The target is the (S)-ureidoglycine aminohydrolase cupin domain-containing protein from Pseudomonadota.

Target sequence: MSILTIVDFSAPAKESSEYMPKAEAVLAGDPLQMVHTHFASPCGQLAAGTWEGTCGQWAVNFTESEYCEILEGVSVIRDADGVAKTVRAGDRFLIPAGFKGTWEVVEPCRKVFVSVEFKG

Starting nanobody, numbered sequentially along the chain: QVQLQESGGGLVQAGGSLRLSCAASGSISSIDYMGWYRQAPGKEREFVAAIFSSGITYYRDSVKGRFTISRDNAKNTVYLQMNSLKPEDTAVYYCAAVRLLRYGAQAYWGQGTQVTVSS

The two are predicted to dock like this:
């Protein structure tokens, strides 16, 4: 398999999308999001790229496990009981599938992500 | 299916108070949070306040300190206590029950109750 099959996140993304969370999930601000997809498997179980978000807070239900590395900014992740985890540039973590809570962008935030969902 | 019945709206002078109620019935065990949204004529519906099943609450910045959301679990009823009302608070207030989905949310809506704040 060629070296050219290696996906380099410094190269242009294959697809970029801009979106807002659904209105009924937004709890504060106008958290506009941009996703730059660098890889998506044909089966749809693996995706990787970068994400950017503006300030705001929205309710989340992670049905996928997601590795995150924060590149810039500050976010606060809260579980269903409101217990908070603050993440900032240099932080690396995995959000396991089944996590519900909120994501708050406190300073415009950018991250690398790899998400995995096993469809069975 | 979830049914929501709002009550408590009305006409009030600026600086006054109102208490909204939202009674929920049906299949409410899967609901992650209940809340209040409002819509003024010619404007988009906007978030006001939410209370999660855990009891944690969230508020729109412009109502923080003036509005309080609360819940009576025995009655499956959510309340919005609105104090220090301003003309800018005039809107139809909608109760919502929200189930978080894999890629978004499913909301059940009440019919709305009018709140009018006169100067």
């Amino acid at each position: 398999m060629s070296i050219l099959t290696i996906v380099d996140f410094s190269a242009p993304a294959k697809e970029s999308s801009e979106y807002m969370p659904k209105a009924e999930a937004v709890l504060a601000g106008d958290p506009l999001q941009m996703v730059h997809t660098h890889f998506a498997s044909p089966c749809g179980q693996l995706a990787a790229g970068t994400w950017e978000g503006t300030c705001g807070q929205w309710a989340v239900n992670f049905t996928e496990s997601e590795y995150c590395e924060i590149l810039e900014g500050v976010s606060v992740i809260r579980d269903a009981d409101g217990v908070a985890k603050t993440v900032r540039a240099g932080d690396r973590f995995l959000i396991p599938a089944g996590f519900k809570g909120t994501w708050e962008v406190v300073e415009p935030c950018r991250k690398v992500f790899v998400s995995v969902e096993f469809k069975g | 299916q979830v049914q929501l019945q709002e009550s408590g709206g009305g006409l009030v002078q600026a600086g006054g108070s109102l208490r909204l109620s939202c009674a929920a019935s049906g299949s409410i065990s899967s609901i992650d949070y209940m809340g209040w949204y409002r819509q003024a004529p010619g404007k988009e519906r906007e978030f006001v306040a939410a209370i999660f099943s855990s009891g944690i609450t969230y508020y729109r910045d412009s109502v923080k300190g003036r509005f309080t959301i609360s819940r009576d679990n025995a009655k499956n009823t959510v309340y919005l206590q609105m104090n220090s009302l301003k003309p800018e608070d005039t809107a139809v207030y909608y109760c919502a029950a929200v189930r978080l989905l894999r890629y978004g949310a499913q909301a059940y809506w009440g019919q709305g109750t009018q709140v009018t704040v006169s100067s």

All structures and binding outcomes here are computed by a model; none has been measured.

## Round 1: I56V

The nanobody's I56, in CDR2, rests against target D81 and G82. One would expect the I56V variant to bind more tightly than the starting design, and it becomes the running best.

Valine keeps both contacts, and binder R102 gains one with target E64. A shorter side chain seems sufficient here, though the local contacts do not explain the gain.

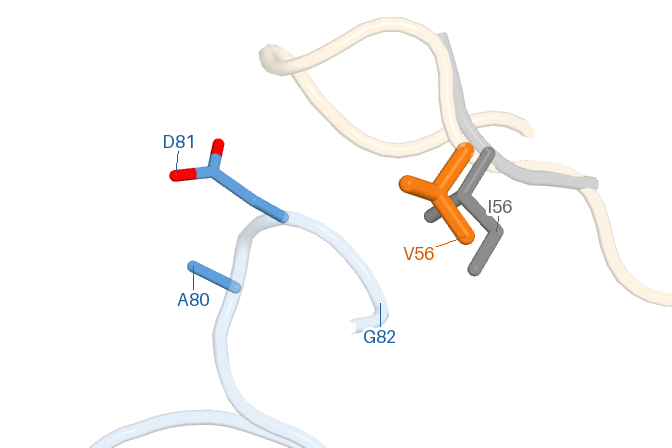
I56V beside target A80, D81 and G82, with the old side chain gray, the new one orange and target residues blue. Dashes in these pictures mark polar contacts in a single prediction; some don't hold up in repeat predictions, and the text doesn't count them.

## Round 2: S54G

S54 in CDR2 hydrogen-bonds to the backbone of target A80 and touches D81. Computed against the running best, S54G is positive for binding and is kept.

Glycine makes a backbone-to-backbone hydrogen bond with A80, while binder F52 settles against target L27, A59 and T102. Removing the side chain probably lets the loop sit closer.

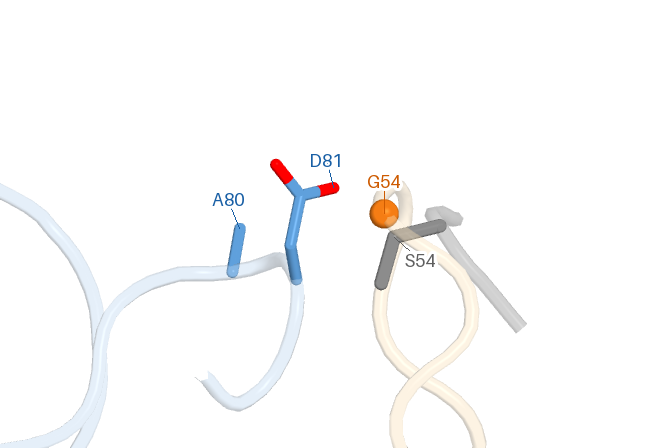
S54G beside target A80 and D81.

## Round 3: F52M

F52M replaces the CDR2 ring that lies against target L27, A59 and T102. The variant's affinity is estimated to be lower than that of the running best, so F52 stays.

Methionine only grazes those residues and target A80. A flexible chain likely fills this largely nonpolar patch less well than a flat ring.

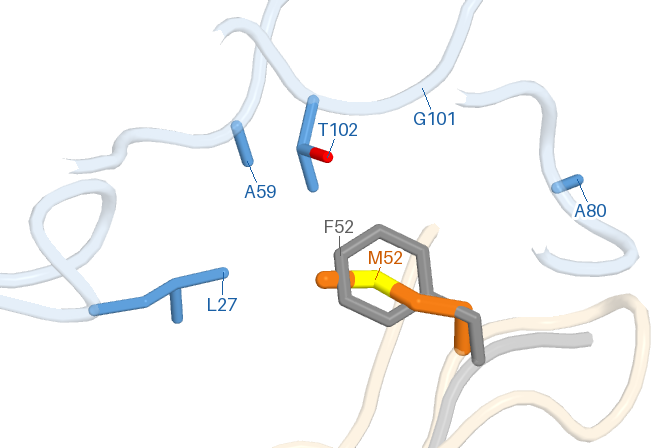
F52M among target L27, A59, A80 and T102.

## Round 4: V56M

V56M lengthens the CDR2 side chain that meets target D81 and G82. One would expect this variant to bind more weakly than the running best, and valine is retained.

Methionine keeps those contacts and forms a backbone hydrogen bond with target A80, but binder G54 loses its own. Valine outperforms both larger residues tried, suggesting that extra length shifts the loop unfavorably.

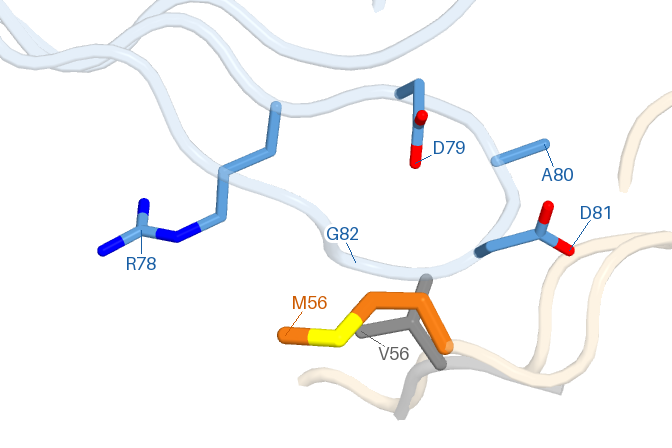
V56M near target A80, D81 and G82.

## Round 5: G54Y

G54Y adds a ring where CDR2 bonds to the backbone of target A80. The computed outcome is strongly negative for binding, and the running best keeps glycine.

The model cannot place this variant on the target with confidence. Tyrosine may be too bulky for the close approach that glycine allows.

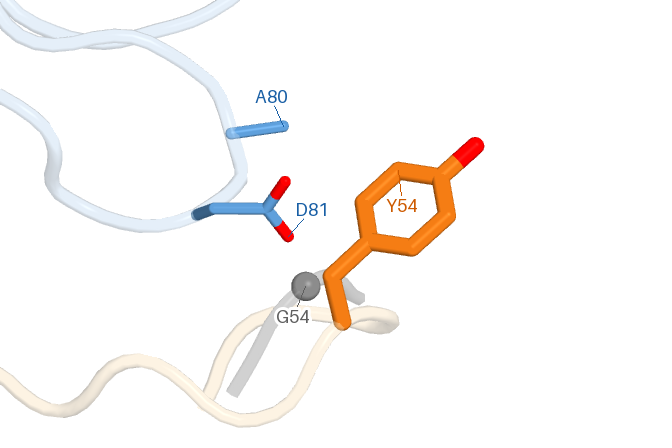
G54Y beside target A80 and D81.

## Round 6: G104E

G104 in CDR3 makes only faint contact with target K22. The G104E variant's affinity is estimated to be higher than that of the running best, and the replacement is carried forward.

Glutamate forms a salt bridge with K22, a plausible source of the gain. Binder Y33 and W109 also pick up contacts with target A59 and E24, respectively.

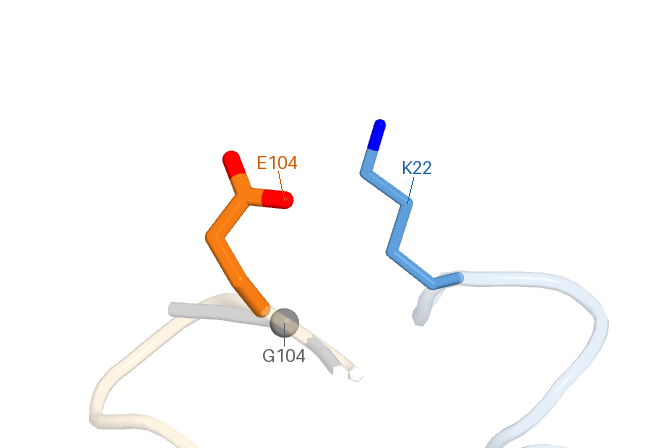
G104E beside target K22.

## Round 7: D32W

D32 in CDR1 lies against target K100 and forms a salt bridge with it. One would expect D32W to bind far more weakly than the running best, so it is dropped.

No reliable bound arrangement emerges. Tryptophan removes the negative charge facing the lysine and adds bulk, and either could be responsible.

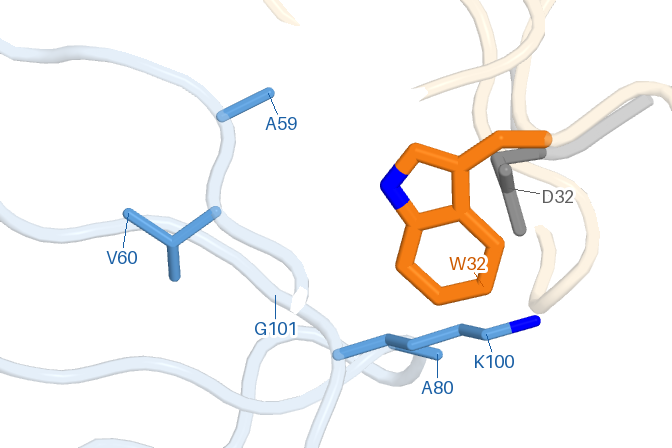
D32W near target A59, A80 and K100.

## Round 8: R102I

R102 in CDR3 touches target T63 and forms salt bridges with E64 and E117. Computed against the running best, R102I is strongly negative for binding and is discarded.

Isoleucine retains only the T63 contact, and binder W109 loses touch with target E24. This acidic patch apparently needs a charged or polar partner.

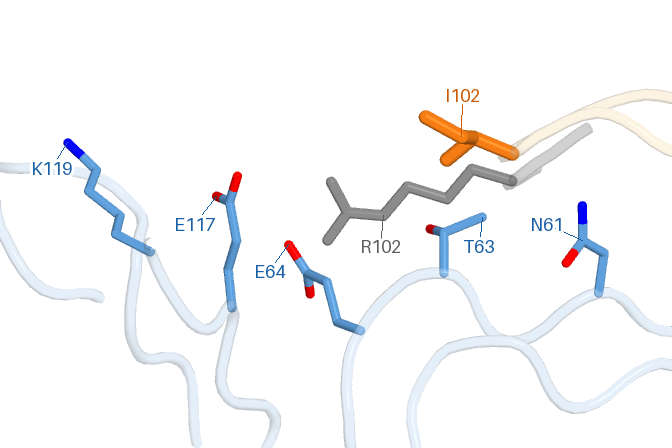
R102I near target T63, E64 and E117.

## Round 9: Y33W, F52S and Y103M

Y33 in CDR1 hydrogen-bonds to the backbone of target E24 and touches A59. F52 in CDR2 covers target L27, A59 and T102, while Y103 in CDR3 brushes target E64. With Y33W, F52S and Y103M together, affinity is estimated to be far lower than that of the running best, and none is kept.

The variant's placement is uncertain. Losing the F52 ring is a reasonable suspect given round 3, but the effects cannot be separated.

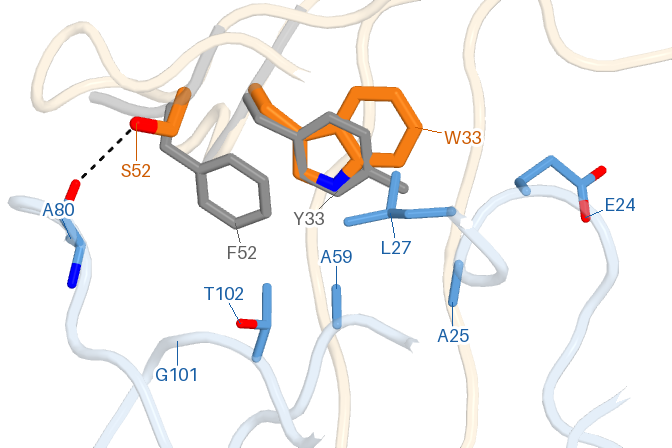
Y33W and F52S near target E24, L27, A59 and T102.

## Round 10: A105Y

A105 in CDR3 lightly touches target K22, E24 and A25. One would expect A105Y to bind more weakly than the running best, so it is set aside.

Tyrosine presses against all three and target A59, whose backbone it hydrogen-bonds, and binder L100 gains contact with target N61. These added contacts leave the loss unexplained.

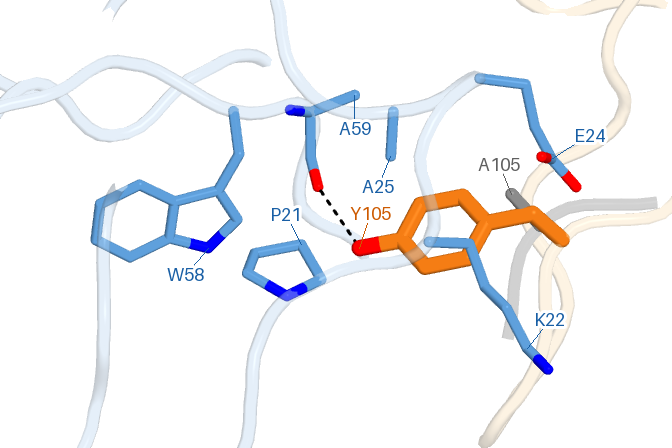
A105Y among target K22, E24, A25 and A59.

## Round 11: Y33F

Y33F removes the hydroxyl from the CDR1 residue that bonds to target E24's backbone and touches A59. The computed outcome is positive for binding, making this the running best.

Phenylalanine loses the hydrogen bond and only skims both residues, so the contacts do not account for the gain. Possibly the hydroxyl costs more to strip of water than its bond repays.

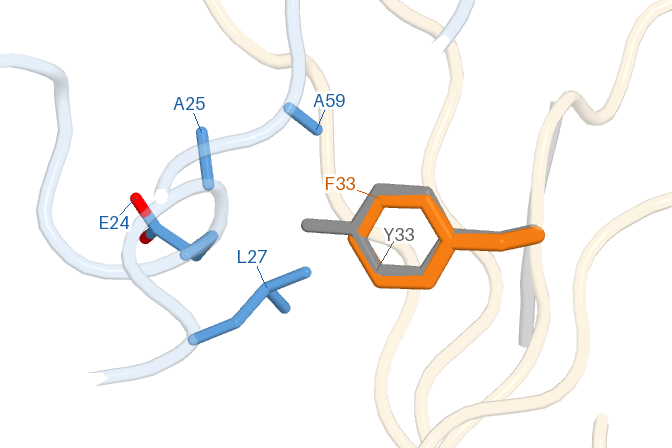
Y33F near target E24 and A59.

## Round 12: L101Q

L101 in CDR3 has marginal contact with target N61. The L101Q variant's affinity is estimated to be close to that of the running best, which keeps leucine.

Glutamine is equally peripheral. Binder R102 trades salt bridges with target E64 and E117 for one with E66 and a contact with F62, while binder F33 meets target A59. These shifts may roughly cancel.

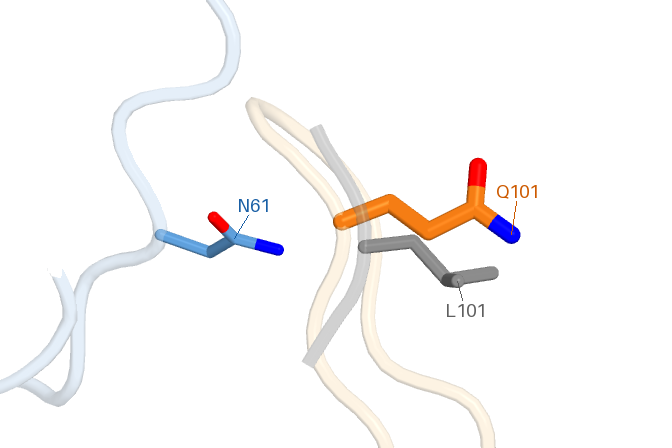
L101Q beside target N61.

## Round 13: F33D

F33D puts an acid in place of the CDR1 ring that skims target E24 and A59. One would expect much weaker binding than with the running best, so F33 stays.

Aspartate finds no lasting contact, and binder W109 parts from E24. The ring may fill useful space, and a negative charge may repel E24.

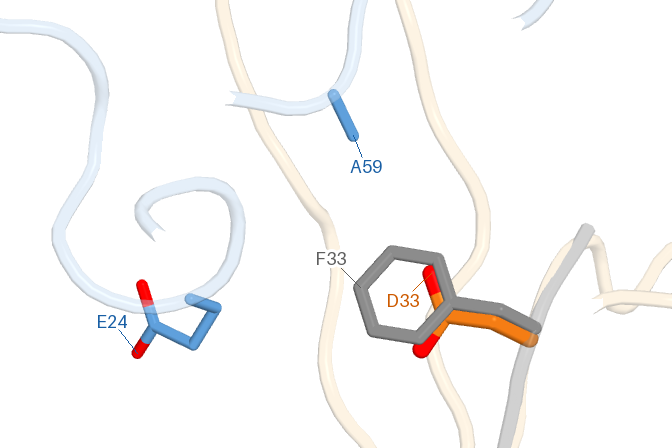
F33D near target E24 and A59.

## Round 14: F52V

F52V shrinks the CDR2 side chain spanning target L27, A59 and T102. Computed against the running best, it is strongly negative for binding and is rejected.

Valine reaches only target A80. Binder G54 loses its bond to A80, and binder Y58 its contact with target R78, suggesting that the ring helps seat the whole loop.

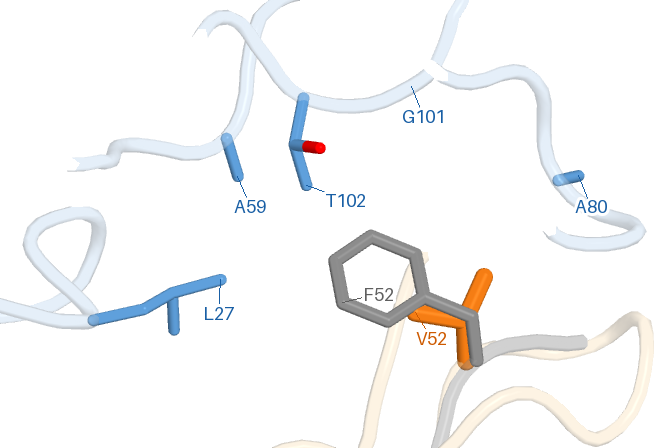
F52V among target L27, A59, A80 and T102.

## Round 15: Y103F

In the running best, Y103 of CDR3 hydrogen-bonds to target E64. The Y103F variant's affinity is estimated to be about the same, and tyrosine remains.

Phenylalanine gives up that bond and brushes target Y19, while binder F33 gains contact with target A59. The hydroxyl seems to contribute little overall.

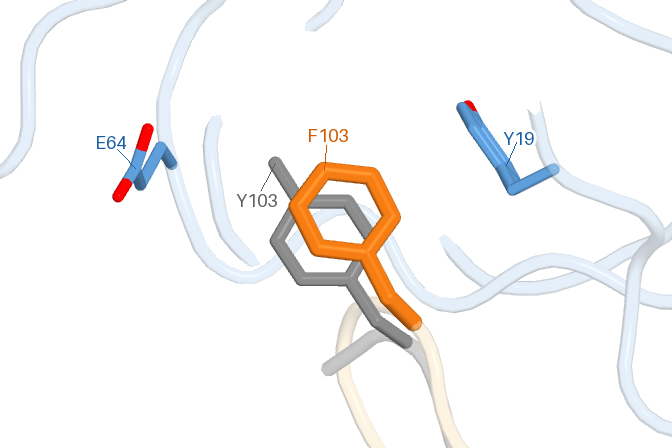
Y103F near target Y19 and E64.

## Round 16: R99E, R102K and A105P

In CDR3, R99 has no stable target contact, R102 touches target T63 and pairs with E64 and E117, and A105 grazes target K22, E24 and A25. One would expect R99E, R102K and A105P together to bind more tightly than the running best, and all are carried forward.

E99 still lacks a steady partner, K102 keeps T63 and the E117 salt bridge, and P105 nestles against K22 and E24. Proline may stiffen the loop usefully, but no single replacement can be credited.

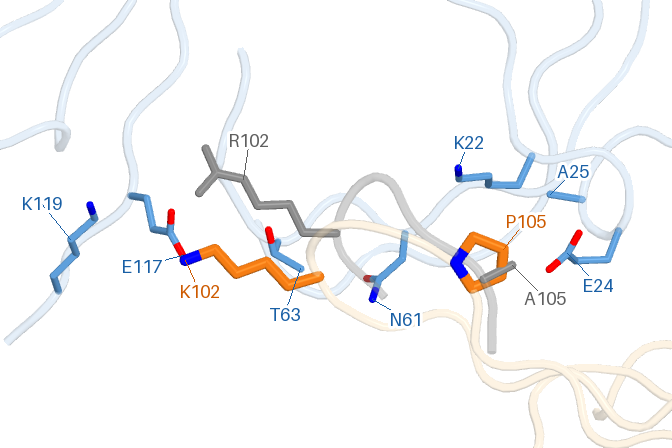
R102K and A105P near target K22, E24, T63 and E117.

## Round 17: P105K

P105K replaces the CDR3 proline resting on target K22 and E24. The computed outcome is strongly negative for binding, so the running best keeps proline.

Lysine touches target E24 and A25, but binder E104 loses its contact and salt bridge with K22. A flexible, positive neighbor may disturb that pairing.

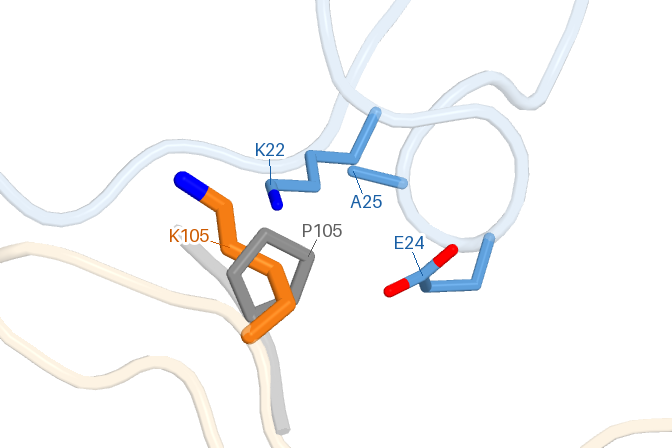
P105K beside target K22, E24 and A25.

## Round 18: Y58F, V98Y and K102R

Y58 in CDR2 lies against target L27, Q57, R78 and T102. In CDR3, V98 just reaches target E24, and K102 engages target T63 and E117. With Y58F, V98Y and K102R, affinity is estimated to be far lower than that of the running best, and all are dropped.

The model finds no dependable complex. Earlier designs tolerate R102, so suspicion falls on the other two replacements, though neither is tested alone.

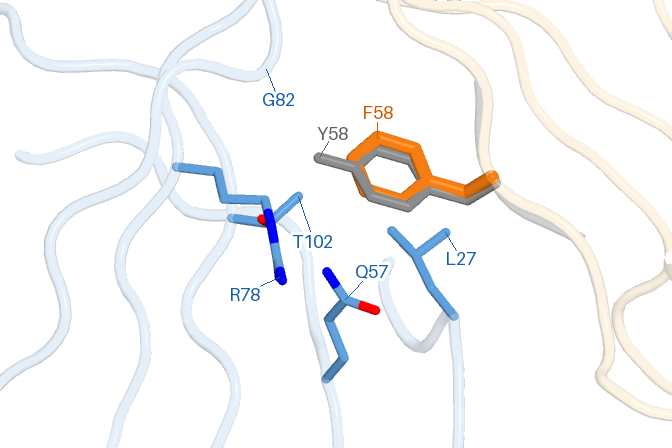
Y58F among target L27, Q57, R78 and T102.

## Round 19: K102Y

K102 in CDR3 touches target T63 and forms a salt bridge with E117. One would expect K102Y to bind more weakly than the running best, so lysine stays.

Tyrosine keeps T63 and hydrogen-bonds to E117. A neutral bond probably compensates only partly for the lost charge pair.

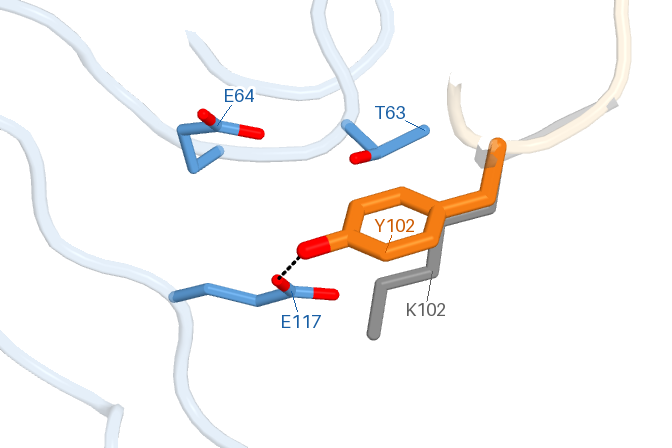
K102Y near target T63, E64 and E117.

## What the predictions favor

The best design overall comes from round 16 and is predicted to bind far better than the starting nanobody. It carries Y33F, S54G, I56V, R99E, R102K, G104E and A105P.

Final sequence: QVQLQESGGGLVQAGGSLRLSCAASGSISSIDFMGWYRQAPGKEREFVAAIFSGGVTYYRDSVKGRFTISRDNAKNTVYLQMNSLKPEDTAVYYCAAVELLKYEPQAYWGQGTQVTVSS

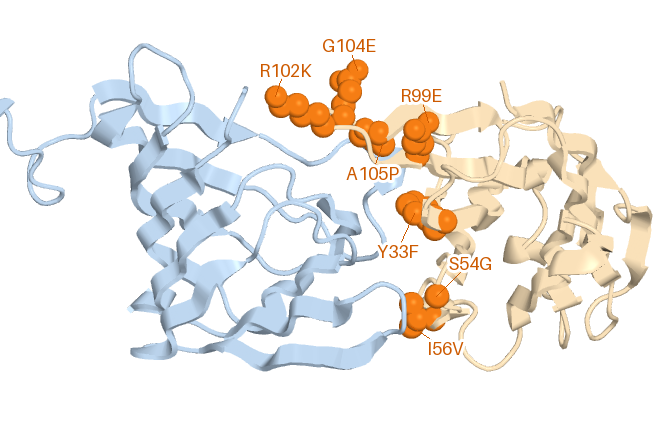
The final complex, with the target pale blue, the binder pale orange and side chains that differ from the start as orange spheres.

In CDR2, the predictions favor phenylalanine at 52 over target L27, A59 and T102, with glycine at 54 and compact valine at 56 along target A80 to G82. They also favor complementary charges: binder D32 with target K100, binder E104 with target K22, and lysine or arginine at binder 102 with target E117.

Near target E24, phenylalanine is preferred at binder 33, and proline fits at 105. Binder Y37, F47, Y58, L100 and A107 also carry the modelled interface, though none is varied alone, while 101 and 103 tolerate the replacements tried.

The predictions disfavor bulk at 54 or 56, losing the ring at 52, neutral replacements at 32 or 102, an acid at 33, and large side chains at 105, even when they add contacts.